Student: The target is the PH domain of Rho GTPase-activating protein 15 from Bos taurus.

Target sequence: MVEKEGYLQKAKIADGGKKLRKNWTTSWIVLSSRKIEFYKESKQQALSNMKTGNKPESVDLCGAHIEWAKEKSSRKNVFQITTLSGNEFLLQSDIDFIILDWFHAIKNAID

Starting binder: QRRRRRPKPSLPLTFIDDVDPGEDKGAAAYQKALKKHAKPVRKAAKKLKKENPGAKELVIRFRARPRLVKDANGKELLRFEHTFTIILYD

Predicted complex (target, then binder):
């Protein structure tokens, strides 16, 4: 069951422990139970455009860590998720109470 | 993990935003619409807190619920129901 969804700014900064160049994109984020999925567009939008085969990047939150990414980014309102597999993601919104609500929802899913 | 106190009555604010799914800039239009809502939501939160000076914490919950709808011409649109719920805790 989907617990939360919406667009956020996203940057994947590590893949399996290997550092990546920071590249911000807009991503449709879906939080369910213990999983986050990153899409280029919402499922409803994909169906309207009659696209098939869009595969999200799926992230298991078991054992993950979440923390605010203060001042080290040129953007404000950024937090980081680090997974047990060594994947690292930054999530961001210009609207502070939206990103705060996302932080809380994801932290609750991790705990 | 932080333990939530019992909630006070909540104040929900709901906005309907329609986005053309065929537009390459649909995500940008969505973000622009959300930014327009921030001011009235902050204003309502400040008012509610002022009216309840004993409250120790204010939380704004946000929910986006997209669905496909058709306009009067039969064109498909993405309709987002955006609900911001202002909650006060003791």
């Amino acid at each position: 069951m989907v617990e939360k969804e919406g667009y956020l700014q996203k940057a994947k900064i590590a893949d399996g422990g290997k550092k990546l160049r920071k590249n911000w994109t807009t991503s449709w984020i879906v939080l369910s139970s213990r999983k986050i999925e990153f899409y280029k567009e919402s499922k409803q939008q994909a169906l309207s455009n009659m696209k098939t085969g869009n595969k999200p990047e799926s992230v298991d939150l078991c054992g993950a860590h979440i923390e605010w990414a203060k001042e080290k980014s040129s953007r404000k309102n950024v937090f980081q998720i680090t997974t047990l597999s060594g994947n690292e993601f930054l999530l961001q919104s210009d609207i502070d109470f939206i990103i705060l609500d996302w932080f809380h929802a994801i932290k609750n899913a991790i705990d | 993990q932080r333990r939530r106190r019992r909630p006070k009555p909540s104040l929900p604010l709901t906005f309907i935003d329609d986005v053309d799914p065929g537009e390459d800039k649909g995500a940008a239009a969505y973000q622009k619409a959300l930014k327009k809502h921030a001011k009235p939501v902050r204003k309502a939160a400040k008012k509610l807190k002022k009216e309840n000076p004993g409250a120790k914490e204010l939380v704004i919950r946000f929910r986006a619920r997209p669905r496909l709808v058709k306009d009067a011409n039969g064109k498909e649109l993405l309709r987002f129901e955006h609900t911001f719920t202002i909650i006060l805790y003791d």

Tutor: The structures and binding effects here are model predictions, so experiments might show something different.

Student: What does I to M at position 60 of the binder do?

Tutor: It is predicted to be harmful, so the starting binder remains the working design. Both side chains reach from strand 2 to target F97. Branched isoleucine may fit against that ring more snugly than flexible methionine.

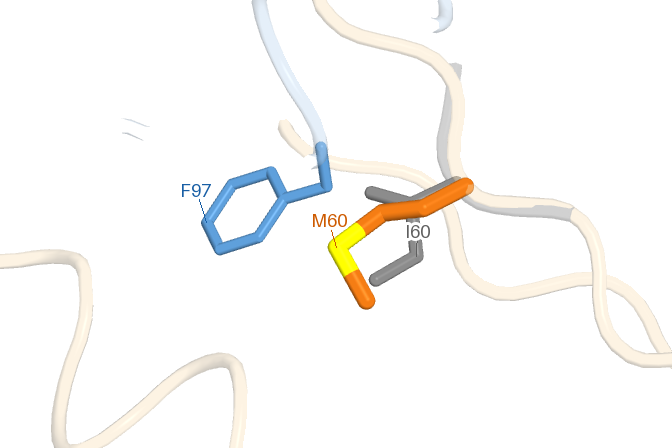
I to M at position 60 is shown with target F97, with the old side chain gray, the new one orange and the target blue. In every panel, a dashed line is a polar contact in that particular model; the text goes by what most predictions agree on, which may be fewer bonds.

Student: And N to D at position 73?

Tutor: That looks harmless in the prediction, but brings no gain and is not kept. Neither residue makes lasting contact with the target from this loop.

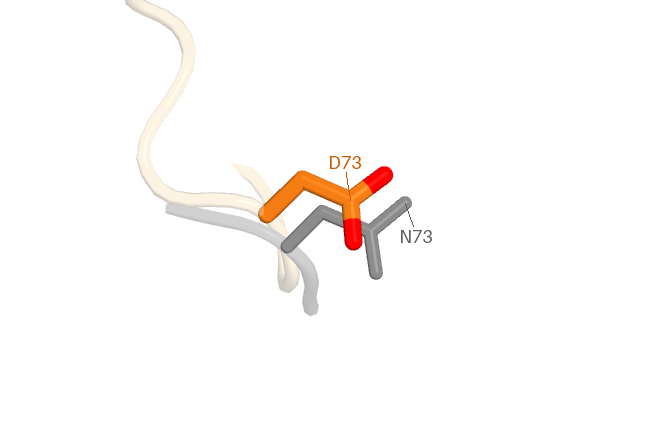
N to D at position 73 is shown, with no target residue near enough to draw.

Student: What about A to L at position 38 with R to Y at position 42?

Tutor: This variant comes out behind and is dropped. In helix 1, leucine adds target I95 to alanine's contact with target F97. Tyrosine also meets F97, but lacks arginine's salt bridge to target D96. Binder K35, V41 and F84 lose some packing too. The missing charge is a plausible cause, though either substitution could be responsible.

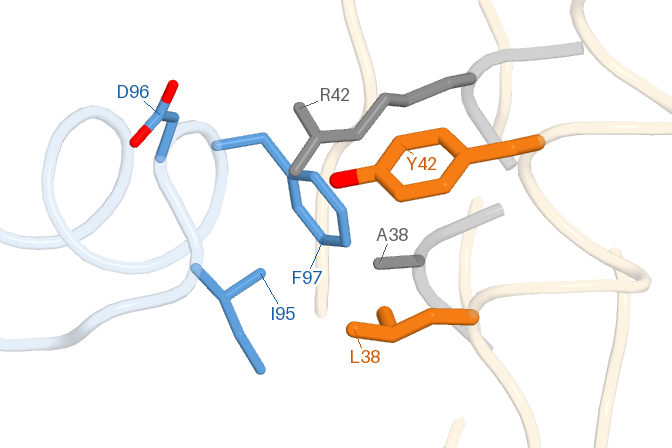
A to L at position 38 and R to Y at position 42 appear with target I95, D96 and F97.

Student: How does L to V at position 34 fare?

Tutor: It comes out about level, and leucine stays. Either hydrophobic side chain in this part of helix 1 only grazes target I95 and I98.

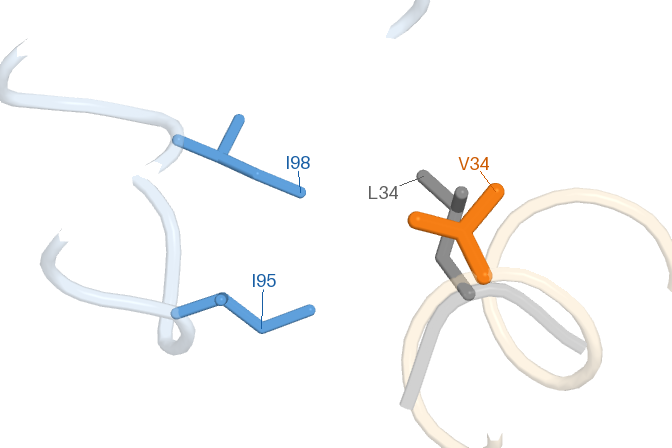
L to V at position 34 is shown beside target I95 and I98.

Student: And I to T at position 87?

Tutor: It is predicted to be helpful and joins the working design. Neither residue at this strand 3 position steadily touches the target, so contacts do not explain the gain.

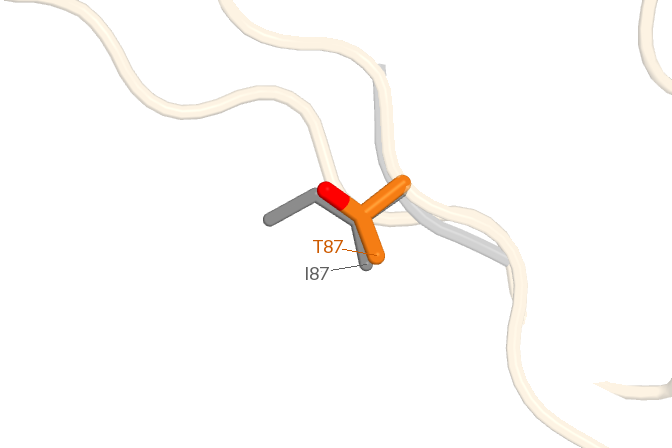
I to T at position 87 appears with no target residue in drawing range.

Student: What about E to D at position 57?

Tutor: The prediction is essentially unchanged, so glutamate stays. The substitution shortens an acidic side chain on strand 2 that has no persistent target contact at either length.

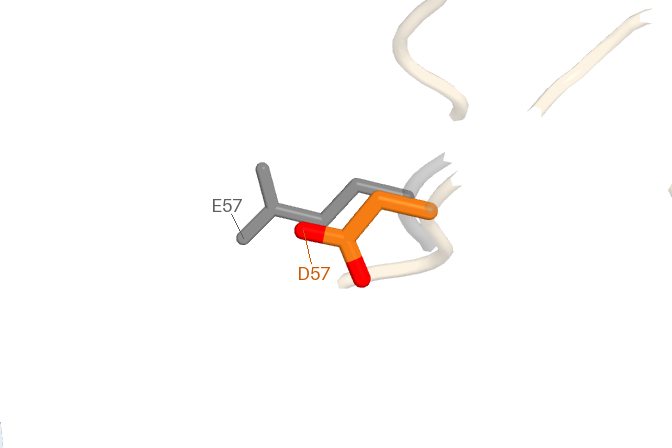
E to D at position 57 is shown, with the target too distant to draw.

Student: What happens with R to A at position 42?

Tutor: It is predicted to be very harmful and is discarded. Alanine gives up both the salt bridge to target D96 and the contact with target F97, while binder P66 and F84 also lose packing. Arginine appears to do double duty, pairing its charged tip with the acid while its long side chain lies against the ring.

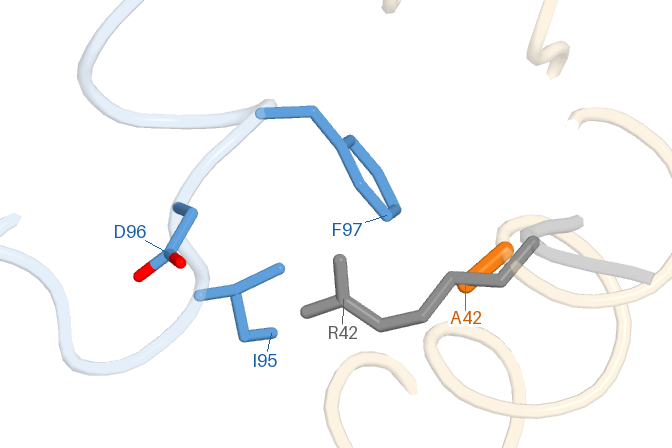
R to A at position 42 appears with target I95, D96 and F97.

Student: And F to L at position 62?

Tutor: That comes out behind, so phenylalanine remains. Leucine preserves this strand 2 residue's backbone hydrogen bonds to target K4 and D101, and still touches target I98. Elsewhere, binder R61 gains packing against target D101, but binder P21 loses target S48, and binder P66 and L68 lose target Q44. Those distant losses may matter, since the local contacts offer no explanation.

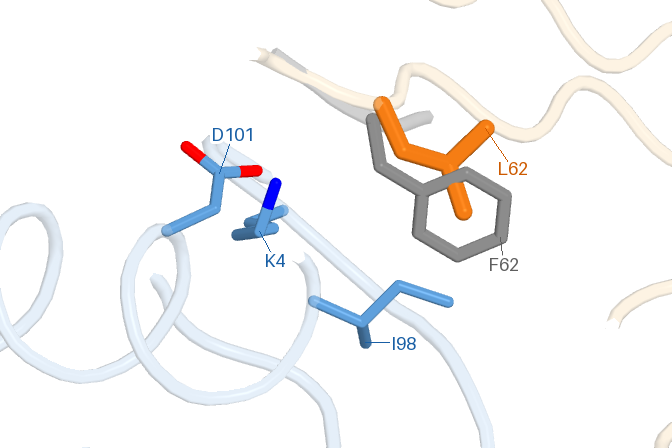
F to L at position 62 is shown with target K4, I98 and D101.

Student: How about I to L at position 60?

Tutor: It falls far behind in the prediction and is not kept. Leucine touches target F97 just as isoleucine does. They are the same size but branch at different carbons, which suggests that shape matters here.

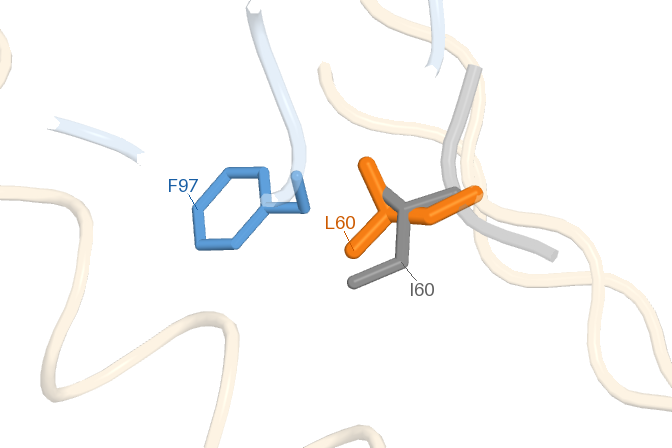
I to L at position 60 appears beside target F97.

Student: What does I to M at position 60 do now that the binder carries T87?

Tutor: It is predicted to be strongly harmful, and isoleucine stays. Contact with target F97 again persists. Binder P21 trades packing on target S48 for Q45, binder Y30 loses target W28, and binder L68 loses target Q44. A different fit at position 60 may disturb the wider interface.

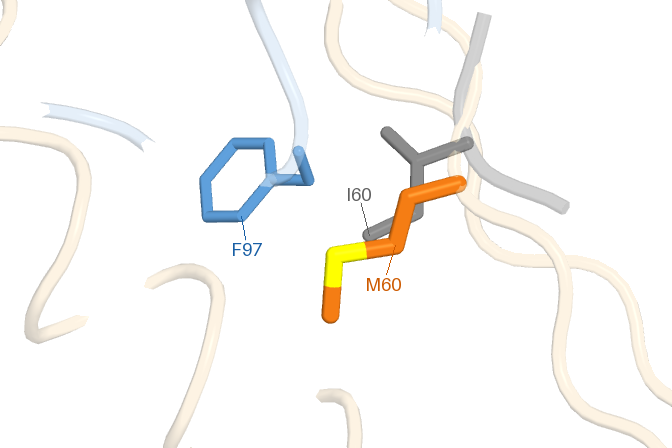
I to M at position 60 is shown against target F97.

Student: And F to A at position 62 together with F to Y at position 84?

Tutor: The pair comes out ahead, and both enter the working design. Alanine retains the hydrogen bonds to target K4 and D101, which need only its backbone. On strand 3, tyrosine keeps an aromatic ring against target F97. Both positions let go of target I98, while binder L34 settles against target I95 and binder K35 loses its salt bridge to target D94. Less bulk near I98 may improve the fit, but neither substitution can take the credit alone.

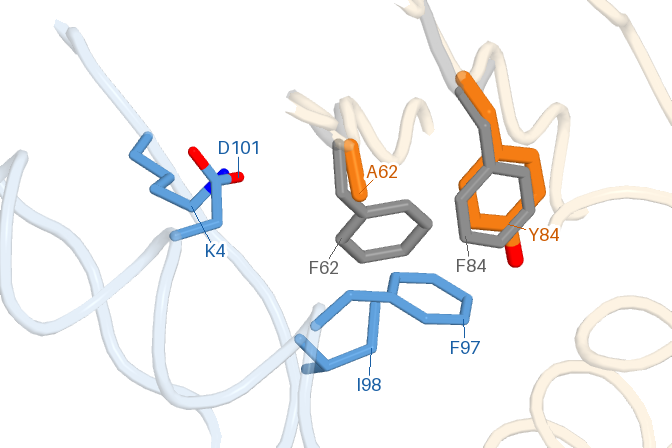
F to A at position 62 and F to Y at position 84 appear with target K4, F97, I98 and D101.

Student: What about R to K at position 42?

Tutor: It is predicted to be harmless, though without a gain arginine stays. Lysine keeps the salt bridge to target D96 and the packing against target F97, although binder P21 loses a backbone hydrogen bond to target Q45. Alongside the alanine and tyrosine variants, this suggests a need for a long, positive side chain.

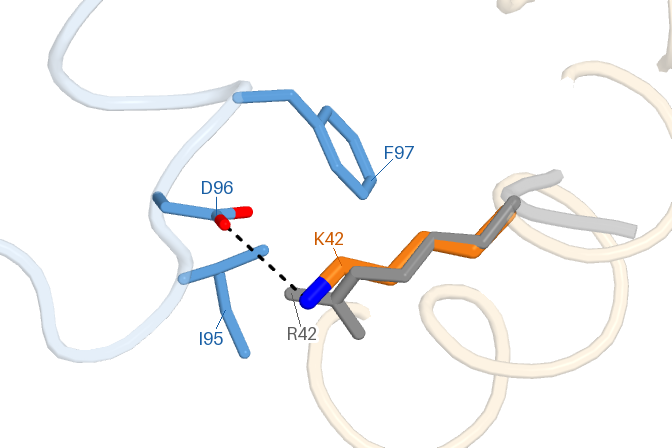
R to K at position 42 is shown with target I95, D96 and F97.

Student: How do G to A at position 22 and A to F at position 62 fare together?

Tutor: They come out far behind and are dropped. The loop glycine brushes target Q45 and N49, whereas alanine there has no stable contact. Position 62 keeps its backbone bonds and regains target I98, which binder Y84 now touches too. The binder shifts on the target, and its P21 loses target Q45, S48 and N49. Lost loop flexibility or restored bulk could be the cause.

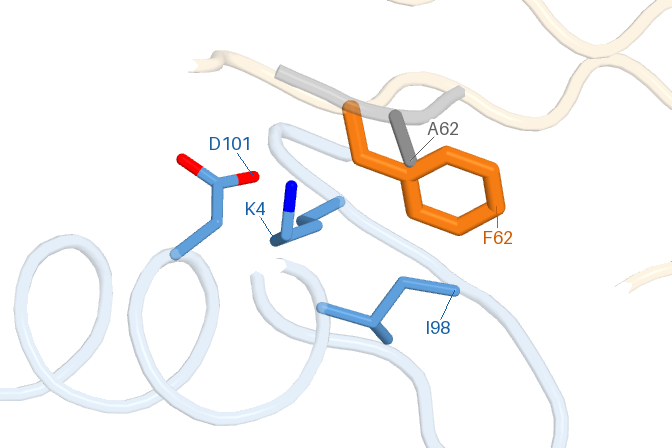
A to F at position 62 appears with target K4, I98 and D101.

Student: And A to L at position 38 with L to Q at position 78?

Tutor: This variant is predicted to be very harmful, so neither is kept. Binder L38 again reaches target I95 as well as F97. On strand 3, polar glutamine only skims target Q45, where leucine rested against it. Binder P21 also loses target Q45, S48 and N49. Both variants containing L38 fall behind, but neither isolates it.

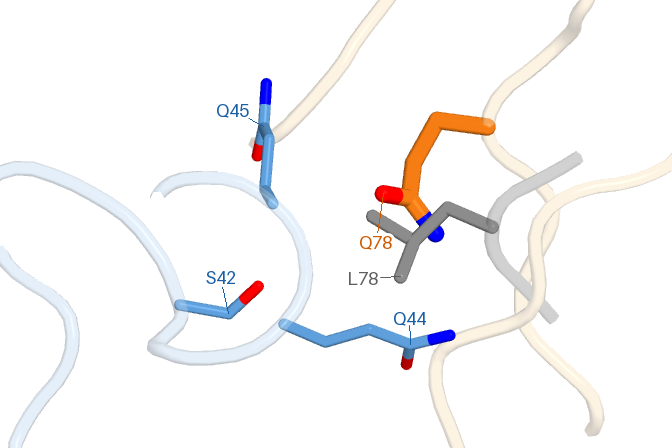
L to Q at position 78 is shown with target S42, Q44 and Q45.

Student: What about R to N at position 67 with Y to W at position 84?

Tutor: The pair lands far behind in the prediction and is set aside. Position 67, on strand 2, hardly meets target Q44 either way. The larger tryptophan touches target I98 in addition to F97. Binder K35 recovers its salt bridge to target D94, but binder L34 loses target I95 and binder P21 loses its bond to target Q45. Crowding near I98 is again possible, although the asparagine may contribute.

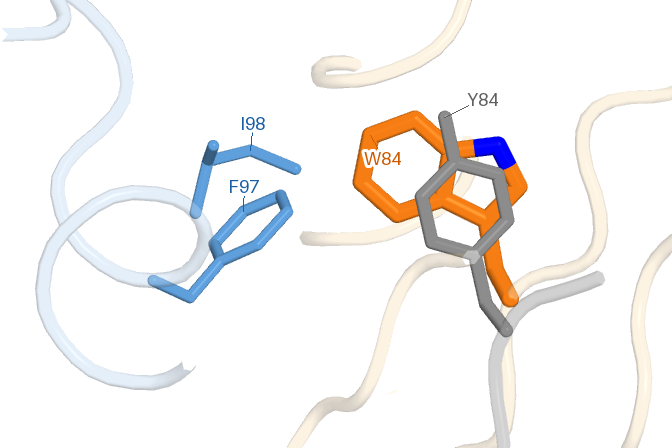
Y to W at position 84 appears beside target F97 and I98.

Student: What does E to M at position 23 do?

Tutor: It is predicted to be neutral and is not carried forward. This loop residue loses its backbone hydrogen bond to target Q45, and methionine finds no steady partner, so that bond seems dispensable.

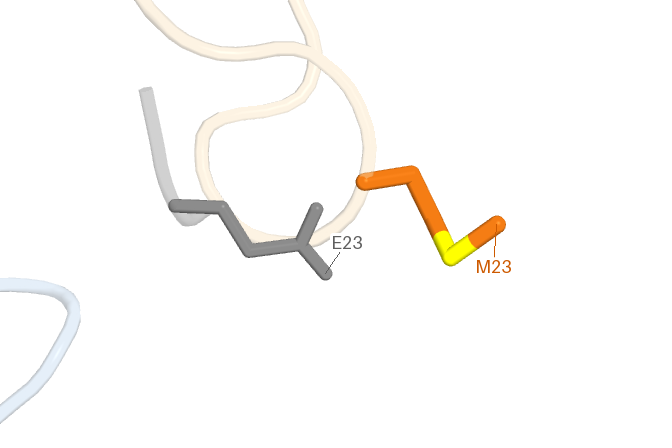
E to M at position 23 is shown with the old binder laid onto the new pose and no target residue near enough to draw.

Student: And G to V at position 26?

Tutor: It is predicted to be helpful and is kept. Glycine in helix 1 scarcely reaches target Y7 and Q45, whereas valine sits against Q45. Its side chain probably fills space that glycine leaves empty, and it may also restrain the backbone.

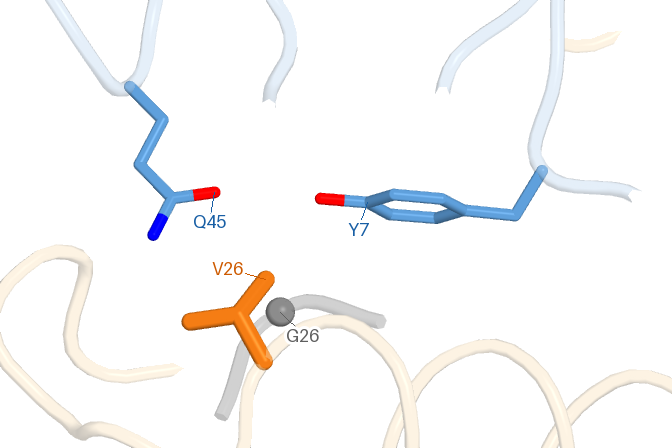
G to V at position 26 appears with target Y7 and Q45.

Student: Which design is best overall?

Tutor: The one combining G to V at position 26, F to A at position 62, F to Y at position 84 and I to T at position 87. It comes out far ahead of the start, with a confidently predicted interface.

Final binder: QRRRRRPKPSLPLTFIDDVDPGEDKVAAAYQKALKKHAKPVRKAAKKLKKENPGAKELVIRARARPRLVKDANGKELLRFEHTYTITLYD

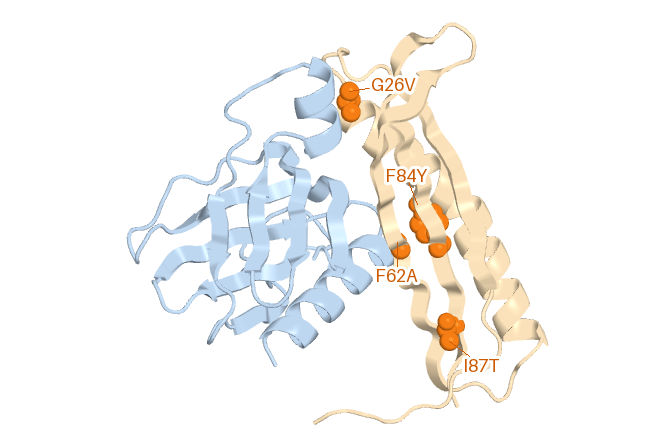
The final complex shows the target in pale blue and the binder in pale orange, with side chains that differ from the start as orange spheres.

Student: So what does this target want from a binder?

Tutor: The predictions favor surrounding target F97 with binder A38, V41, R42, I60 and Y84. Position 60 prefers isoleucine to leucine or methionine, and position 42 suits arginine or lysine, which also pair with target D96. Position 62 bonds to target K4 and D101 through its backbone, and a small alanine there is favored in combination with Y84.

Elsewhere in the model, binder A27, Y30, P66 and F80 cover the area around target Y7 and W28, though no variant tests them. Binder P21, V26, L68, E76 and L78 engage the stretch from target Q44 to N49, with valine favored over glycine at position 26.

The predictions argue against reshaping position 60 or removing the long, positive side chain at 42. More tentatively, because these substitutions come in pairs, they disfavor extra bulk at 22, 38 or 62, tryptophan at 84 and glutamine at 78.